A phenylalanine set among strand residues is the most distinctive feature of this site on the sporulation protein YabP from a Clostridiales bacterium. The binder is an antibody Fv, with heavy chain HC and light chain LC, and residues are numbered sequentially along each chain.

Target, YabP: MQEMNVKHTVLIEQRKNITVSGVESVVAFSEVKITLALIGGEKMYVAGSGLKITAFSKSSGAFTAEGSVTGVSYGGKSFAARLFK

Starting design, HC then LC: VH: DVQLQESGPSLVKPSQTLSLTCSVTGDTKSMGGASWIRKFPGNRLEYMGYVLLKDLIHYNPSLKSRISITRDTSKNQYYLDLNSVTTEDTATYYCANILGKYWGQGTLVTVSA VL: DIVLTQSPATLSVTPGNSVSLSCRASQSVEGLLHWYQQKSHESPRLLIKYASRSVSGIPSRFRGRGRGTRFRLSINSVETEDFGMYFCQQIYTNNGTFGGGTKLEIK

Modelled complex:
Amino acid sequence: MQEMNVKHTVLIEQRKNITVSGVESVVAFSEVKITLALIGGEKMYVAGSGLKITAFSKSSGAFTAEGSVTGVSYGGKSFAARLFK
Amino acid sequence: DVQLQESGPSLVKPSQTLSLTCSVTGDTKSMGGASWIRKFPGNRLEYMGYVLLKDLIHYNPSLKSRISITRDTSKNQYYLDLNSVTTEDTATYYCANILGKYWGQGTLVTVSA
Amino acid sequence: DIVLTQSPATLSVTPGNSVSLSCRASQSVEGLLHWYQQKSHESPRLLIKYASRSVSGIPSRFRGRGRGTRFRLSINSVETEDFGMYFCQQIYTNNGTFGGGTKLEIK
């Protein structure tokens, strides 16, 4: 597997656009929350309002959405377990 | 406003493929994608899946090996294919927008020999 | 898999009285739950989005509340046009699970 140098980046422009790289899949979405699975299995959450996914490419791992972005957080692969170890 | 209408056969034989079309008119730009939902006899609803973008398709795991949901943006149409049907697939089939605000009228599909 | 349990299965009410319908999730869905009405021979109608948010065109007598695993839909002063089936749906996962429904009928 040649993913040791896969870059995960997040760009939020004016709290209205979010661009994410290193995305494996979109696990769930709504106007208030988008859940992404990242390459490597970790989950990422986008919180907001009026969220709309504008692009996703499974081959490149590129993801974009627009709307009012209020937060980004991470979890899924035992995030709480990492905090306690 | 958006108007949706399901079309396709009302009778399908077991082991065949059920194929339905959802045609969208009105403010088609606000549609963004489509969901398929079915209602069984006895008023049980099942979310079958959705298509949002070319690479953003989700299928209910209970149907994953049998279901295909596609779209043709130029025709403002969405399609449902369900393979290898049985009498347990008899239901009223709906298309809807992703939020669930706009629904088609529904089409009853009976699976019978 | 998230299971939504709606209760009661049937609720009989005299028009003018108020009712409350229950939806319980097997695990937290946060506020990501919708309520629908479906009358005989009609398509489902979205009543409440995201547990408590109003939907344009829906009478204010319909109110939703709850978060996590316990949700309620209230109908203040039930009207005759309100009789029919009511469903909750979780949108916390892409599976979009529906509850089994509550039938609201005239007493």

The phenylalanine is Phe29. In the starting design it meets Tyr50 and Leu52 of CDR-H2 and Ile98 of CDR-H3. Elsewhere on CDR-H2, Leu53 rests against the target's Ala55, Leu56 covers Val26, Ile53 and Phe56, and the side chain of Asp55 hydrogen-bonds to the backbone of Lys58. LC covers the more polar side of the site: Glu30 forms a salt bridge with the target's Lys33, Leu32 lies against the same lysine, Tyr50 sits by Ser30, Glu31 and Val32, and Asn94 hydrogen-bonds to the backbone of Val27.

All structures here are modelled, and the effect of each change is inferred by comparing how a structure prediction model rates the interfaces; nothing is measured. Each design is compared with the current lead, which at first is the starting design.

### HC D55Y

This design replaces Asp55 of CDR-H2 with tyrosine, and predicted binding is reduced. The aspartate touches the target's Phe56 and hydrogen-bonds to the backbone of Lys58. Tyr55 only grazes Phe56, and the hydrogen bond is gone. The likely reason is that the bulkier, uncharged side chain cannot replace the aspartate's polar contact. Asp55 stays in the current lead.

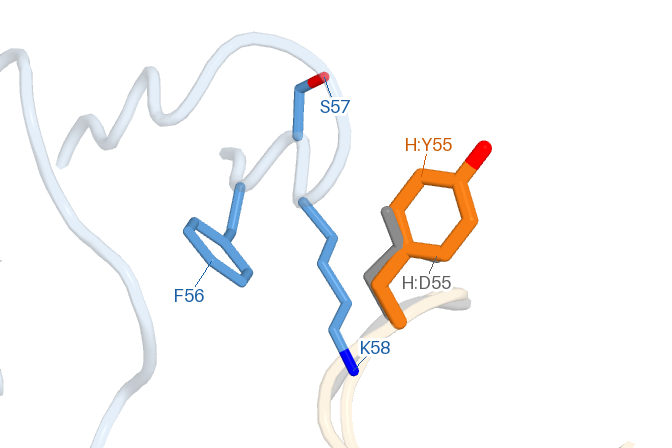
HC D55Y near the target's Phe56, Ser57 and Lys58 (blue), with the old side chain in gray and the new one in orange. Only one of the repeated predictions is pictured each time, with dashes for its possible hydrogen bonds; some don't hold up in repeat predictions, and the text doesn't count them.

### LC I91F and T93D

Two CDR-L3 changes are made together here, and the pair is predicted to be neutral. Ile91 has only a marginal contact with the target's Ser30, whereas Phe91 lies against Phe29. Residue 93 grazes Ala28 as either threonine or aspartate. LC Tyr50 gains contact with Glu31, but LC Leu32 loses Lys33. The new aromatic contact may simply be offset by that loss. Neither change is carried forward.

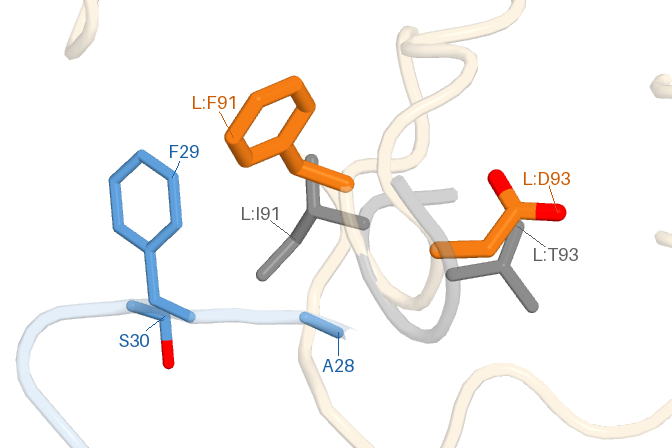
LC I91F and T93D beside the target's Ala28, Phe29 and Ser30.

### LC R53E and T93D

T93D appears again, now with R53E in CDR-L2, and computed binding goes up. Arg53 hardly meets the target's Val32, and Glu53 makes no lasting contact at all. Asp93 lightly touches Val27 and Ala28. The clearest gain is indirect: LC Lys49 now forms a salt bridge with the target's Glu31. Losing a positive charge at position 53 may favor that pairing, but the two changes are not separated. Both enter the current lead.

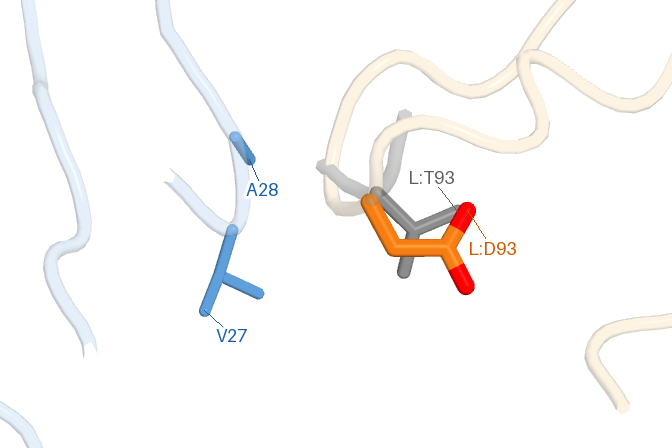
LC T93D near the target's Val27 and Ala28.

### LC Y92K and N94W

This design changes two CDR-L3 residues, and predicted affinity falls. Tyr92 touches the target's Ala28 and Lys33 only lightly, and Lys92 keeps just the Ala28 contact. Asn94 is better engaged, with its side chain bonded to the backbone of Val26 and Val27 and its own backbone also paired with that of Val27. Trp94 adds contact with Ala28 but keeps only a side-chain bond to the Val27 backbone. The salt bridge between LC Lys49 and Glu31 also disappears. A large ring probably suits this backbone-pairing position less well than a compact amide. The current lead is kept.

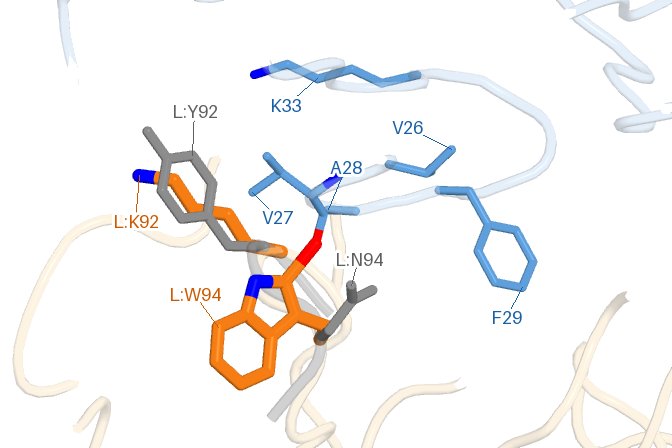
LC Y92K and N94W among the target's Val26, Val27, Ala28, Phe29 and Lys33.

### HC Y50P and LC Y50R

Each chain loses a tyrosine at its own position 50, and computed binding goes down sharply. In the current lead, HC Tyr50 rests on the target's Phe29, while LC Tyr50 covers Ser30, Glu31 and Val32 and hydrogen-bonds through its side chain to the backbone of Glu31. With proline and arginine in their places, the model finds no dependable arrangement for either residue. Losing two aromatic side chains at once is a plausible cause, though the blame cannot be divided between them. Both tyrosines remain.

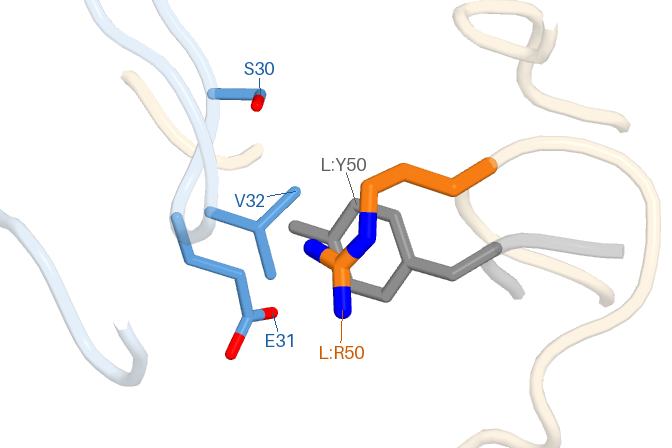
LC Y50R near the target's Ser30, Glu31 and Val32.

### HC L52M and LC L32S

One leucine in CDR-H2 and one in CDR-L1 are replaced, and the pair is predicted to be strongly deleterious. HC Leu52 sits against the target's Phe29 and Ile53, and LC Leu32 lies along Lys33. Neither Met52 nor Ser32 is placed reliably by the model. Serine is small and polar, so it probably covers less of the lysine's chain, but the design does not show which change matters more. The current lead is unchanged.

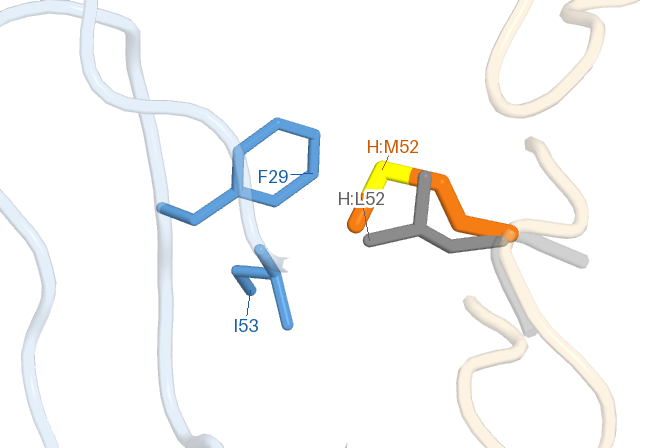
HC L52M beside the target's Phe29 and Ile53.

### HC I98F

A phenylalanine replaces Ile98 in CDR-H3, and predicted binding is essentially unchanged. Both side chains lie against the target's Phe29. With Phe98 in place, however, HC Tyr50 loses its contact with Phe29 and HC Leu52 loses Ile53. The added aromatic contact perhaps makes up for those losses without exceeding them. Ile98 stays.

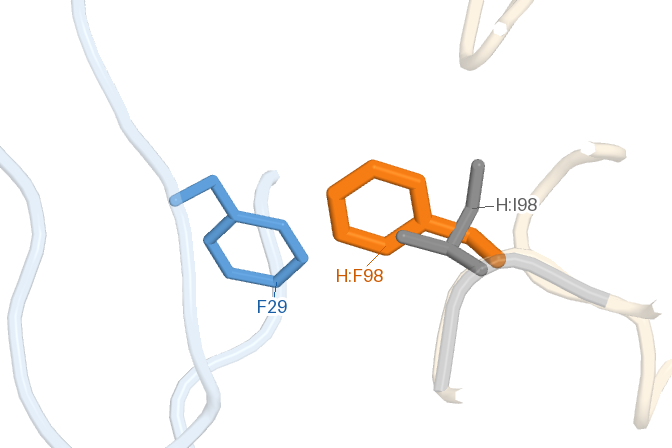
HC I98F against the target's Phe29.

### HC L56N and LC Y50K

This design puts asparagine at HC position 56 and lysine at LC position 50, and predicted affinity falls by a large margin. Leu56 covers the target's Val26, Ile53 and Phe56, a greasy patch that a polar asparagine likely suits poorly. LC Tyr50 loses its contacts around Glu31; the lysine brings a charge opposite to that glutamate's, yet no reliable placement results for either new residue. The two effects remain entangled, and neither change is kept.

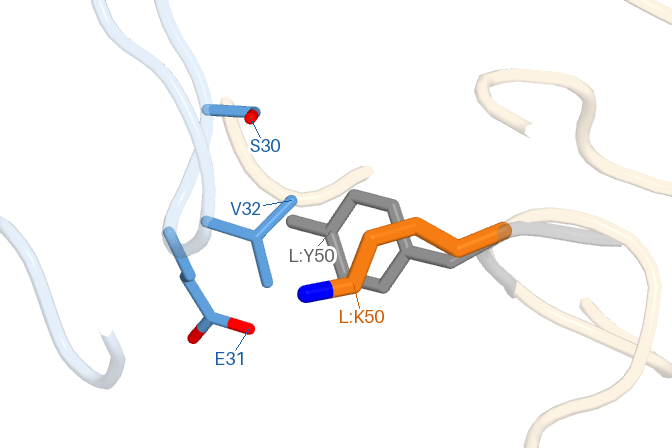
LC Y50K near the target's Ser30, Glu31 and Val32, laid onto the earlier design's pose.

### HC M31N

Met31 of CDR-H1 becomes asparagine, and this single change is predicted to be beneficial. Neither side chain holds a steady contact with the target. Nearby, the backbone of HC Lys29 gains a hydrogen bond to the target's Lys52, while HC Leu56 gives up Phe56. The smaller, polar residue may let the loop settle better, but the contacts explain the gain only indirectly. Asn31 joins the current lead.

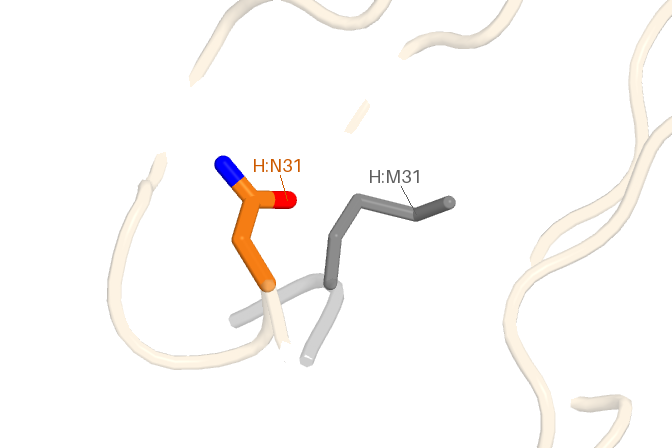
HC M31N in CDR-H1, with no target residue close enough to be drawn.

### LC L32F

Leu32 of CDR-L1 is exchanged for phenylalanine, and computed binding goes down steeply. Both side chains rest on the target's Lys33, so the direct contact survives. What goes missing lies elsewhere: the bond between the HC Lys29 backbone and Lys52, and the contact of LC Tyr50 with Glu31. The larger ring possibly crowds its surroundings. Leu32 is retained.

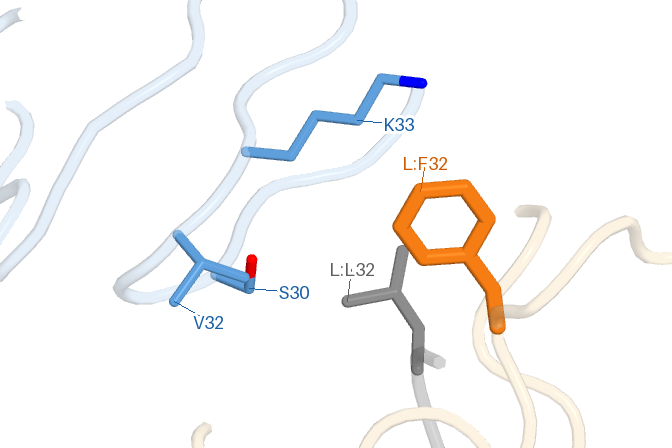
LC L32F near the target's Ser30, Val32 and Lys33.

### LC N94D

Here Asn94 of CDR-L3 becomes aspartate, and predicted binding is greatly reduced. The asparagine's bonds to the backbone of the target's Val26 and Val27 are lost. Asp94 instead bonds to Ser78 and to the backbone of Phe79, and the whole binder shifts on the target. HC Lys29 loses Lys52, and HC Asp55 loses Ser57. The two side chains are similar in size, so the added negative charge is the likely culprit. The asparagine stays.

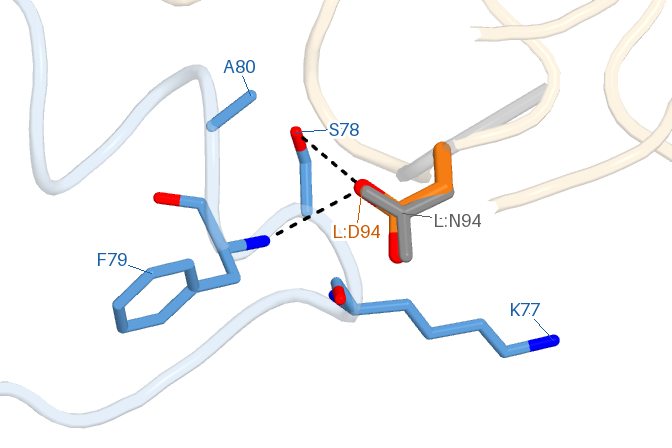
LC N94D near the target's Lys77, Ser78, Phe79 and Ala80, with the old binder laid onto the new pose.

### LC E30W and Y92V

Glu30 of CDR-L1 becomes tryptophan and Tyr92 of CDR-L3 becomes valine; together they are predicted to be highly deleterious. Glu30 pairs with the target's Lys33. Trp30 spreads over Lys33, Lys77, Ala80, Ala81 and Phe84, and LC Arg67 gains bonds to the backbone of Ala81, Phe84 and Lys85. Position 92 has the same faint contacts as before. The salt bridge is gone, however, as are HC Lys29 to Lys52 and HC Asp55 to Ser57. Extra contact area seems not to repay the lost charge pairing, although the changes are not tested apart. The current lead stands.

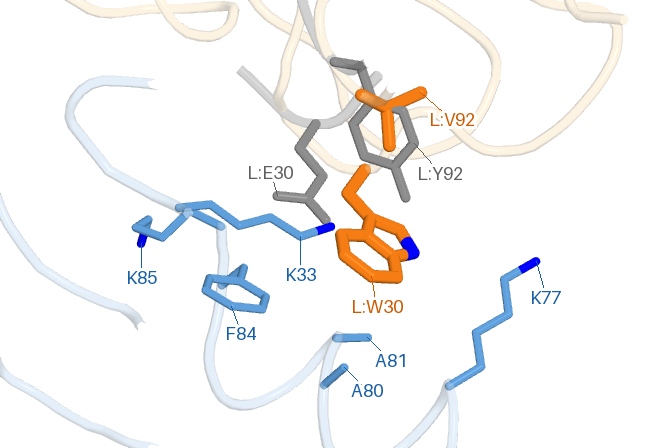
LC E30W and Y92V among the target's Lys33, Lys77, Ala80, Ala81, Phe84 and Lys85.

### HC L99R and LC N94R

Arginine is placed in both CDR-H3 and CDR-L3, and predicted affinity falls. HC Leu99 already lies against the target's Glu31, and Arg99 keeps that contact while adding a salt bridge. HC Leu56 also regains Phe56. On LC, Arg94 keeps a bond to the backbone of Val26 but loses both links to Val27. The gain in charge pairing probably fails to cover that loss. Neither arginine is adopted.

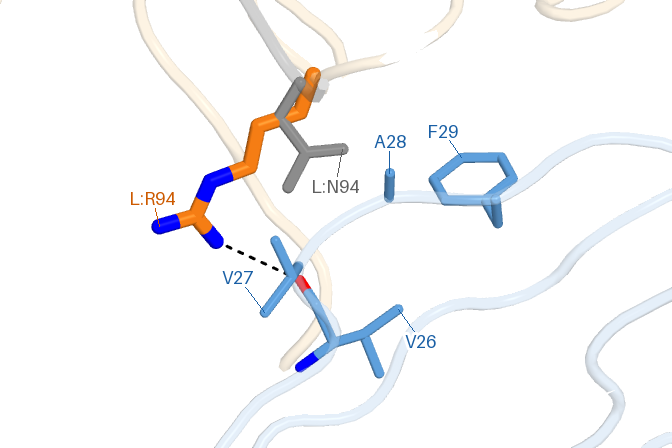
LC N94R near the target's Val26, Val27, Ala28 and Phe29.

### HC A34W and I98V

Ala34 of CDR-H1 becomes tryptophan while Ile98 is trimmed to valine, and predicted binding is reduced. Residue 34 has no steady target contact in either form, and Val98 still rests on Phe29. HC Leu56 gains Phe56, but HC Leu52 loses Ile53, HC Asp55 loses Ser57, and LC Asn94 loses the backbone of Val26. The bulk of the tryptophan may disturb the loops around it, though this pair cannot prove it. The current lead is not altered.

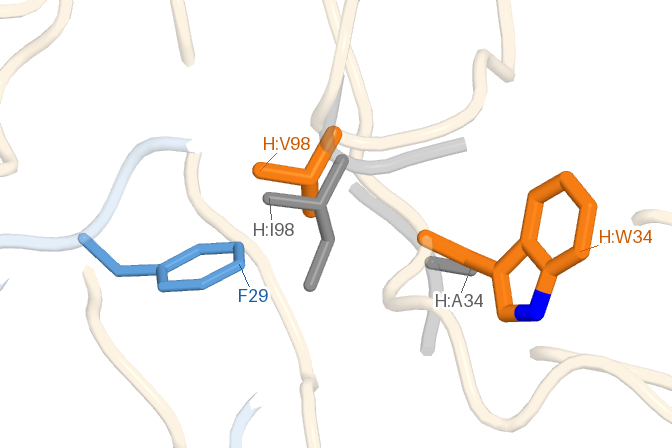
HC A34W and I98V near the target's Phe29.

### HC I98V and K101Y

I98V returns, this time with K101Y, also in CDR-H3, and computed binding goes up. Val98 keeps the contact with Phe29. Lys101 has no steady partner on the target, whereas Tyr101 lies against Glu31 and hydrogen-bonds to it. That new polar and aromatic contact is the likeliest source of the gain, with the share due to valine unknown. Both changes are carried forward.

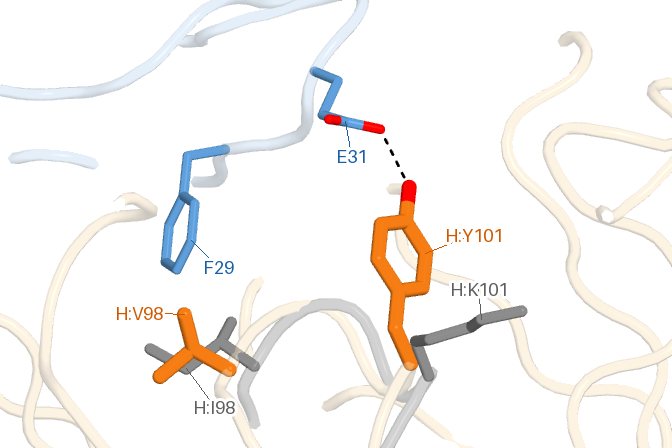
HC I98V and K101Y near the target's Phe29 and Glu31.

### HC Y50A and LC D93T

Tyr50 of CDR-H2 is cut back to alanine and Asp93 of CDR-L3 returns to threonine; the pair is predicted to be deleterious. Ala50 has no steady contact, so the tyrosine's hold on Phe29 is lost, and HC Leu52 releases Ile53. Thr93 grazes only Ala28. HC Leu99 reaches Phe29, and the backbone of HC Ser30 bonds to Lys52, without rescuing the design. Alanine is probably too small to cover the phenylalanine. Tyr50 and Asp93 stay.

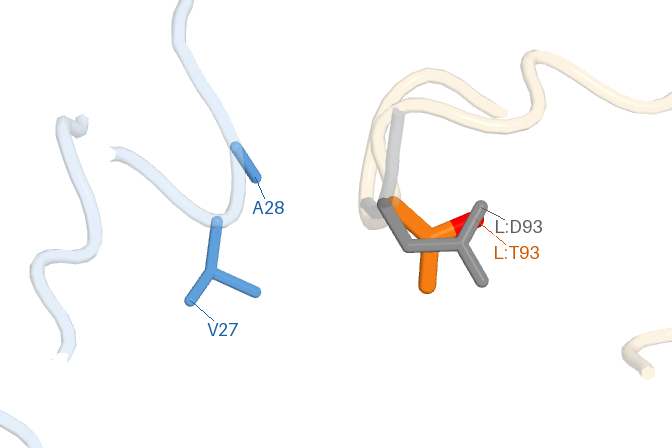
LC D93T near the target's Val27 and Ala28.

### The final design

The best design overall carries HC M31N, I98V and K101Y with LC R53E and T93D. Its predicted binding is far better than that of the starting design, and the model places its interface with confidence.

Final design, HC then LC: VH: DVQLQESGPSLVKPSQTLSLTCSVTGDTKSNGGASWIRKFPGNRLEYMGYVLLKDLIHYNPSLKSRISITRDTSKNQYYLDLNSVTTEDTATYYCANVLGYYWGQGTLVTVSA VL: DIVLTQSPATLSVTPGNSVSLSCRASQSVEGLLHWYQQKSHESPRLLIKYASESVSGIPSRFRGRGRGTRFRLSINSVETEDFGMYFCQQIYDNNGTFGGGTKLEIK

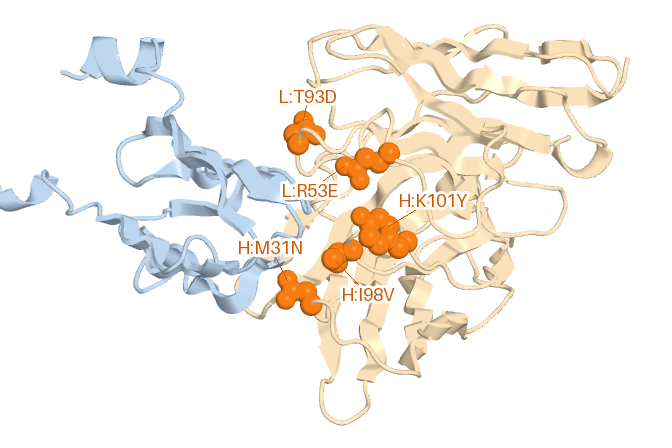
The whole final complex, with the target in pale blue, the binder in pale orange and the side chains that differ from the start as orange spheres.

### What this site asks of a binder

The predictions favor a greasy HC surface over Phe29, Ile53 and Phe56. Tyrosine at HC 50 and leucines at 52 and 56 serve it; every replacement tried there scores worse, though always alongside a second change. HC 98 is more tolerant: isoleucine, valine and phenylalanine all keep contact with Phe29. At HC 55, aspartate is favored over tyrosine, a result seen in isolation.

Around Glu31, tyrosine is favored at HC 101 and LC 50. Positive charge alone is no substitute: arginine and lysine at LC 50 both come with large predicted losses, albeit in paired designs. Lys33 is best met by glutamate at LC 30 and leucine at LC 32, where phenylalanine alone is strongly unfavorable.

LC 94 calls for asparagine, which pairs with the backbone of Val26 and Val27. Aspartate alone is heavily penalized there, and tryptophan and arginine also fare worse in combination. Asparagine at HC 31 helps by itself, for reasons the contacts only partly show. Glutamate at LC 53 and aspartate at LC 93 belong to the best design, but their separate worth is unsettled.

What to avoid, then, is trading a well-placed small or polar side chain for sheer bulk, or counting new contacts without checking which old ones disappear.